Interface substitutions in a minibinder against guanylate kinase

The starting design is a 63-residue minibinder that pairs its first strand with a strand of Pasteurellaceae guanylate kinase and lays its helices against the adjoining helical surface. All structures and binding effects are computed, not measured.

Target: MKTIFILPPSREELKKRLVGRGQDSEETIAKRMAEAKSEISHYSEFDYVIVNDDFQQALSELKAILTAERLKLASQEIRHKALIEQLLAK

Starting design: EDEPDARIFFEIIFMDDGEGETLVVPLPVLLKAVDVAERQGITDASLSAFLLRFLRDYERAQQ

In silico complex, binder last:
């Protein structure tokens, strides 16, 4: 299983998104910012990262990740077993 | 032909709005989401908003 982290484009943008969501107090916003930082501090455990800024750019990046995983040997040797057997035949 | 794709799973962690929601999704479902986003136009404000809505609706349809 592969992990994809979707990150905000900046700390300022994350804060804007939290503030714009409603009536949360400054204390609640600060707590949520600290929680996000704590989760992001585990960045060494990520397989992939997408920065969610431009919708089309992020979508393109997600598609690239999915395509790359499909091209790995473990997947392709199953998908193309008959071809590989044919090419290895005497 | 898509059998190997069904064995590939992604854990998606949404940190772009501070909620930290996590979904585990098989590759074919994510490919479907991408196809919908590319072909049908999207009203959601961001990729994360679209994915959370799409995948929630997908899980509902499986019940």
């Amino acid at each position: 299983m592969k992990t994809i982290f979707i990150l905000p484009p900046s700390r300022e943008e994350l804060k804007k998104r939290l503030v714009g969501r409603g009536q949360d107090s400054e204390e609640t916003i600060a707590k949520r910012m600290a929680e996000a930082k704590s989760e992001i501090s585990h960045y060494s455990e990520f397989d992939y990262v997408i920065v969610n800024d431009d919708f089309q750019q992020a979508l393109s990046e997600l598609k690239a990740i999915l395509t790359a995983e499909r091209l790995k040997l473990a997947s392709q040797e199953i998908r193309h077993k008959a071809l590989i057997e044919q090419l290895l035949a005497k | 032909e898509d059998e190997p794709d069904a064995r590939i799973f992604f854990e998606i962690i949404f940190m772009d709005d501070g909620e930290g929601e996590t979904l585990v999704v098989p590759l074919p479902v994510l490919l479907k989401a991408v196809d919908v986003a590319e072909r049908q136009g999207i009203t959601d404000a961001s990729l994360s908003a679209f994915l959370l809505r799409f995948l929630r609706d997908y899980e509902r349809a499986q019940q």

Binder residues 9 to 16 run along target Lys2, Ile4 and Ile6, held by backbone hydrogen bonds. The second and third helices cover a hydrophobic patch of target Phe55, Leu59, Leu62 and Leu66. Each step modifies the parent, the best binder so far.

1. Leu30Gln/Leu31Ile/Leu47Asp/Leu51Gln replaces leucines covering that patch. In simulations of the complex, the variant is predicted to bind far less favorably than the parent. No reliable pose emerges, probably because polar side chains are costly to bury against hydrocarbon.

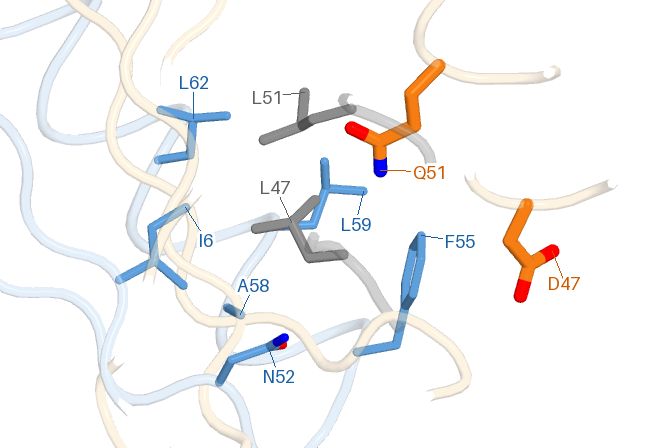
Leu47Asp/Leu51Gln overlaid on the parent's pose near target Phe55, Leu59 and Leu62, with old side chains gray, new ones orange and target residues blue. In every panel, a dashed line is a polar contact in that particular model; the text follows the consensus of the predictions, so the two can differ.

2. Ile13Leu/Asp16Met/Glu19Tyr/Leu47Ile alters packing on target Phe5 and Phe55 and removes acids paired with target Arg17, Arg21 and Arg32. The modelled interface binds far worse. Its geometry is uncertain, though lost charge pairs and altered branching could both contribute.

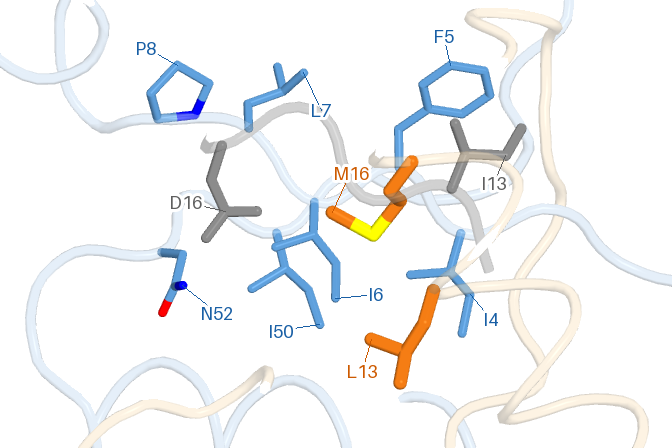
Asp16Met/Ile13Leu overlaid on the parent's pose near target Phe5, Ile6 and Asn52.

3. Ile12Tyr/Leu27Glu/Leu30Val/Val34Asn changes residues resting on target Ile6, Arg70, Leu66 and Leu62, respectively. Introduced into the parent, it produces a large predicted loss in binding. The binder cannot be placed reliably; tyrosine may crowd the strand, and asparagine probably suits the hydrophobic patch poorly.

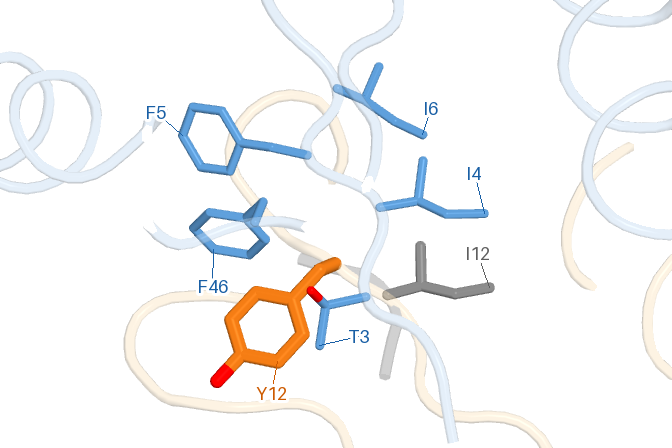
Ile12Tyr beside target Ile4 and Ile6.

4. Asp16Val/Asp17Trp alters a binder loop, where Asp16 bonds to target Ile6, Arg17 and Asn52 and Asp17 only grazes the surface. The predicted strength of binding persists, and the parent is kept. Val16 disengages while Trp17 lies against target Arg17 and Arg21, so new packing may offset lost polar bonds.

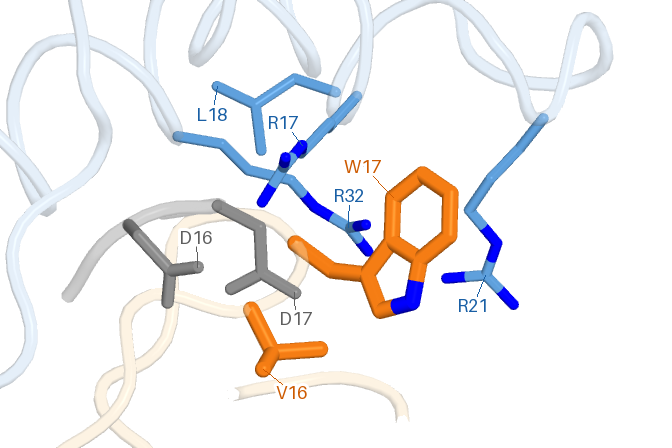
Asp16Val/Asp17Trp near target Arg17 and Arg21, with the parent overlaid on the new pose.

5. Phe10Tyr/Glu11Pro changes a ring nestled among target Ile4, Ile65 and Leu66, and a residue backbone-paired with target Lys2 and Ile4. Following these substitutions, computed binding is reduced. Tyr10 gains a hydrogen bond to target Glu69, but pairing with target Lys2 disappears, plausibly because proline lacks an amide hydrogen.

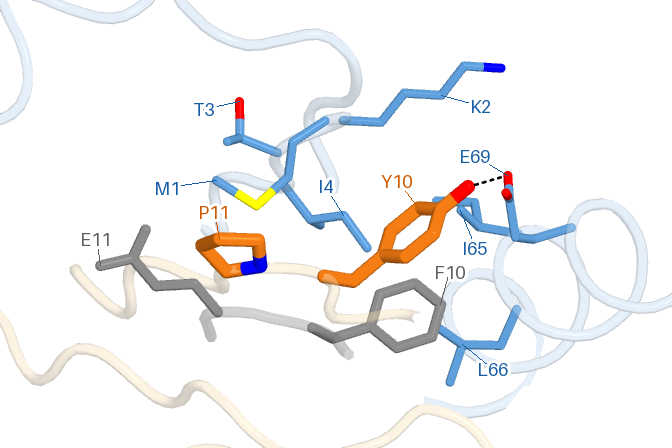
Phe10Tyr/Glu11Pro beside target Lys2, Ile4 and Glu69.

6. Asp5Arg/Phe10Gln/Leu31Gln/Val34Thr replaces an acid bridging target Arg70 and Arg79, and hydrophobic residues against target Leu62 and Leu66. The variant is predicted to bind far less favorably. It finds no dependable pose, with charge repulsion and lost hydrophobic burial both likely causes.

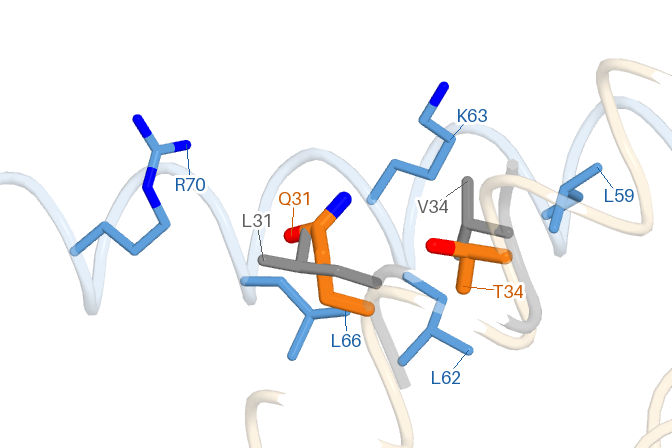
Val34Thr/Leu31Gln beside target Leu59, Leu62 and Leu66.

7. Glu11Arg/Leu52Lys changes a side chain touching target Met1 and Thr3 and another without lasting contact. The modelled interface binds better, and this variant becomes the parent. The contacts are unchanged and do not explain the gain.

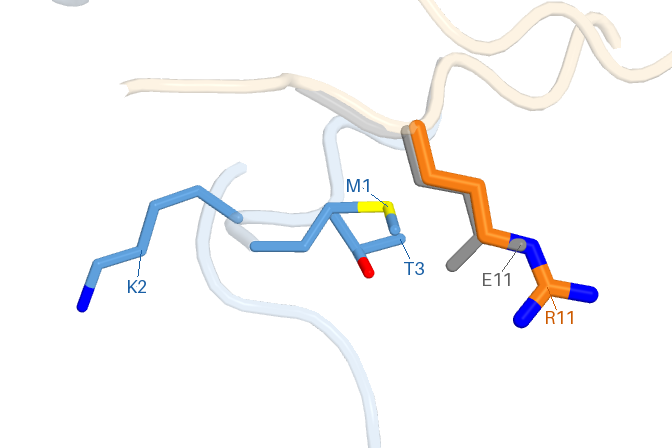
Glu11Arg beside target Met1, Lys2 and Thr3.

8. Phe9Gln/Asp17Val alters a residue backbone-paired with target Lys2 and an acid skirting target Arg17 and Arg21. The pair produces a predicted loss in binding. Gln9 keeps the pairing and touches target Met1, while Val17 brushes target Leu18, leaving the cause unclear.

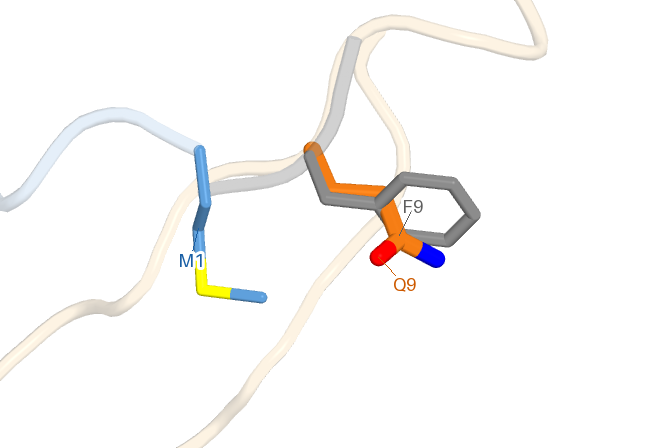
Phe9Gln beside target Met1.

9. Phe9Thr/Ile13Arg/Glu38Met/Ala45Ser revisits position 9 and replaces an isoleucine on target Phe5 and Phe46, an acid paired with target Lys63, and an unengaged alanine. Predicted binding strength grows, making this the parent. Arg13 keeps the aromatic contacts and adds a salt bridge to target Glu39, a plausible use of its long stem and charged tip. Thr9, Met38 and Ser45 reach target Met1, Leu59 and Asn52, respectively, so no substitution earns sole credit.

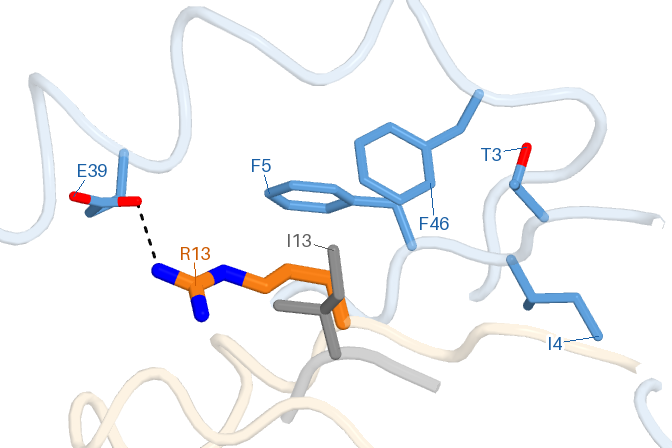
Ile13Arg beside target Phe5, Glu39 and Phe46.

10. Arg11Met/Ser45Thr/Leu47Val/Phe50Tyr changes residues touching target Met1, Asn52, Leu59 and Phe55, respectively. Afterward, computed binding is reduced. Met11 adds packing and Tyr50 stays on target Phe55, but Thr45 loses its hydrogen bond and the shorter Val47 reaches only target Phe55, which may leave the patch poorly covered.

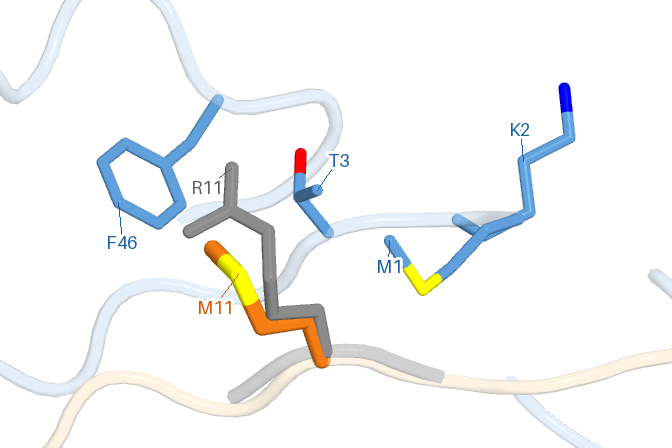
Arg11Met beside target Met1, Thr3 and Phe46.

11. Ala37Tyr/Ser45Gly replaces an alanine against target Leu59 and a serine contacting target Arg17 and Asn52. In the modelled complex, the variant binds about as favorably as the parent, which is retained. Tyr37 keeps a backbone hydrogen bond to target Gln56 but leaves target Leu59, and Gly45 makes little contact. Why these losses are tolerated is unclear.

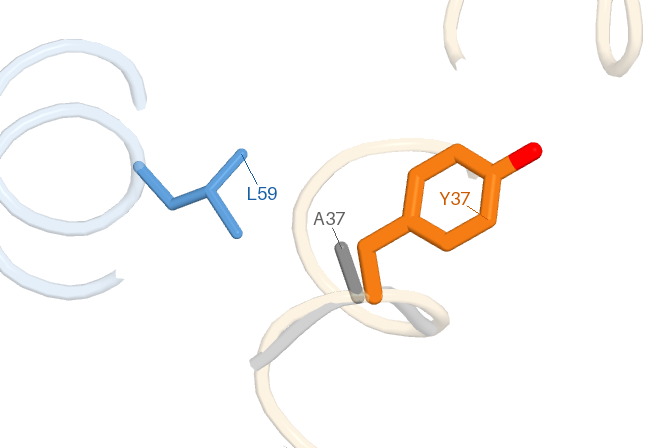
Ala37Tyr beside target Leu59.

12. Arg13Glu/Leu30Val/Ala37Gly/Leu47Val reverses the charge paired with target Glu39 and shortens side chains on the hydrophobic patch. The modelled interface binds far worse. Glu13 now sits near that acid, while positions 30, 37 and 47 lose contact with target Leu62 or Leu59. Repulsion and thinner packing probably combine.

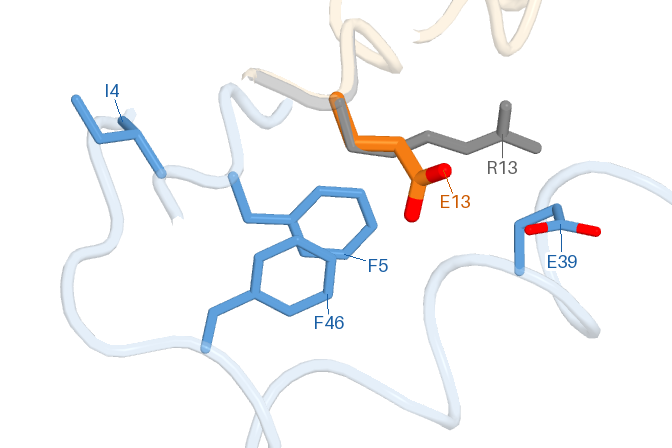
Arg13Glu beside target Phe5, Glu39 and Phe46.

13. Met38Phe/Asp44Leu replaces a methionine lying on target Leu59, Ser60 and Lys63 and an aspartate on target Phe55. Together they produce a predicted loss in binding. Both new residues keep those partners, but binder Leu31, Val34 and Ala37 lose contacts, suggesting that the rigid ring may unsettle their helix.

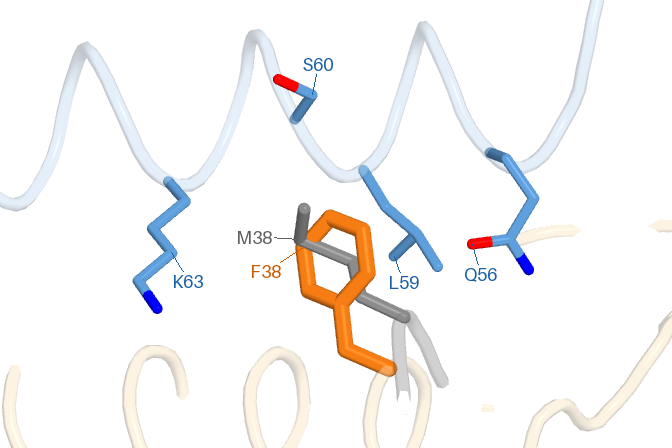
Met38Phe beside target Leu59, Ser60 and Lys63.

14. Arg13Pro/Met15Glu/Pro28Ser/Ser45Asp changes two residues that pair with the target strand and cover its Phe5, an unengaged proline, and a serine bonded to target Asn52. Computed binding is greatly reduced. The pose shifts, positions 13 and 15 lose their backbone pairing, Asp45 disengages, and binder Asp5 loses its salt bridges. Proline probably breaks the strand pairing, and Glu15 may be repelled by target Glu39.

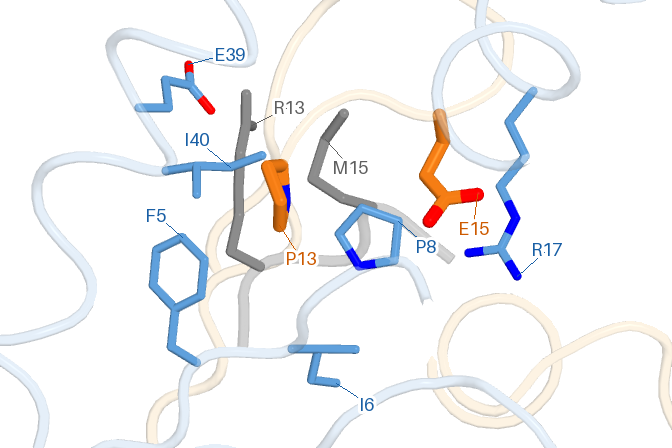
Arg13Pro/Met15Glu near target Phe5, Ile6 and Glu39, with the parent overlaid on the new pose.

15. Arg11Glu/Ala37Glu places acids at positions touching target Met1 and Leu59, respectively. The variant is predicted to bind less favorably than the parent. Glu11 preserves strand pairing, while Glu37 meets target Phe55 and Leu59 and binder Ile42 loses its contacts there. Charge on the hydrophobic patch may be costly, as may partly undoing step 7.

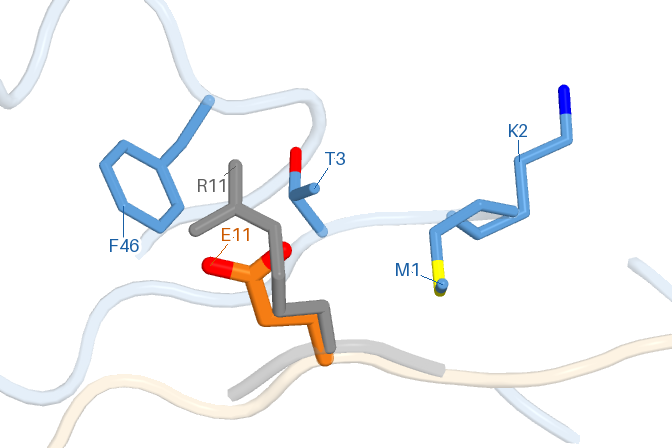
Arg11Glu beside target Met1, Lys2 and Thr3.

16. Pro4Ala/Leu23Ala/Leu31Met/Met38Glu changes a proline on target Ser75 and Ile78, an unengaged leucine, and two residues touching target Lys63. The modelled interface binds better, and the variant is carried forward. Ala4 meets target Ile78 and Arg79, Met31 moves to target Arg70, and Glu38 restores the salt bridge to target Lys63. Any of these may help, and the reversion hints that Met38 was not what improved step 9.

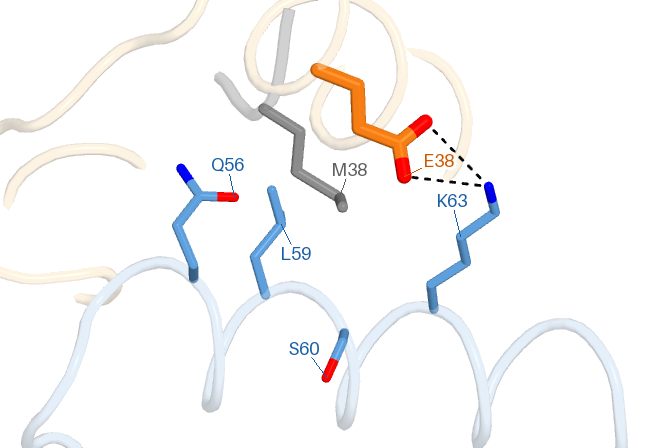
Met38Glu beside target Leu59 and Lys63.

The design from step 16 is the best overall, with predicted binding far better than at the start. It carries Pro4Ala/Phe9Thr/Glu11Arg/Ile13Arg/Leu23Ala/Leu31Met/Ala45Ser/Leu52Lys.

Final design: EDEADARITFRIRFMDDGEGETAVVPLPVLMKAVDVAERQGITDSSLSAFLKRFLRDYERAQQ

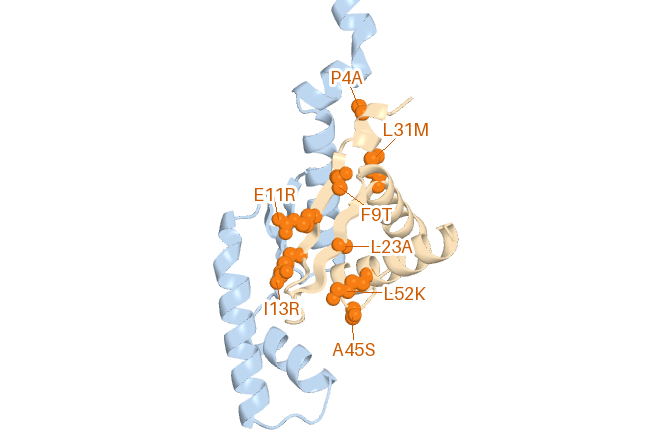
The final complex, with the target pale blue, the binder pale orange and side chains that differ from the start as orange spheres.

Because substitutions always come in groups, individual preferences remain inferences. The predictions favor an unbroken binder strand along target Lys2 to Ile6, with hydrophobic Phe10, Ile12 and Met15. They also favor nonpolar cover of the target's Phe55 to Leu66 patch by binder Leu30, Val34, Leu47 and Leu51. Around this core they favor complementary charges: binder Arg13 at target Glu39, binder Asp5 at target Arg70 and Arg79, and binder Glu38 at target Lys63. Arginine also appears preferred at binder position 11, though it forms no salt bridge, while positions 16, 17, 37 and 45 tolerate some change. The predictions disfavor proline in the paired strand, like charges facing each other, and polar or shortened side chains in place of the central hydrophobic residues.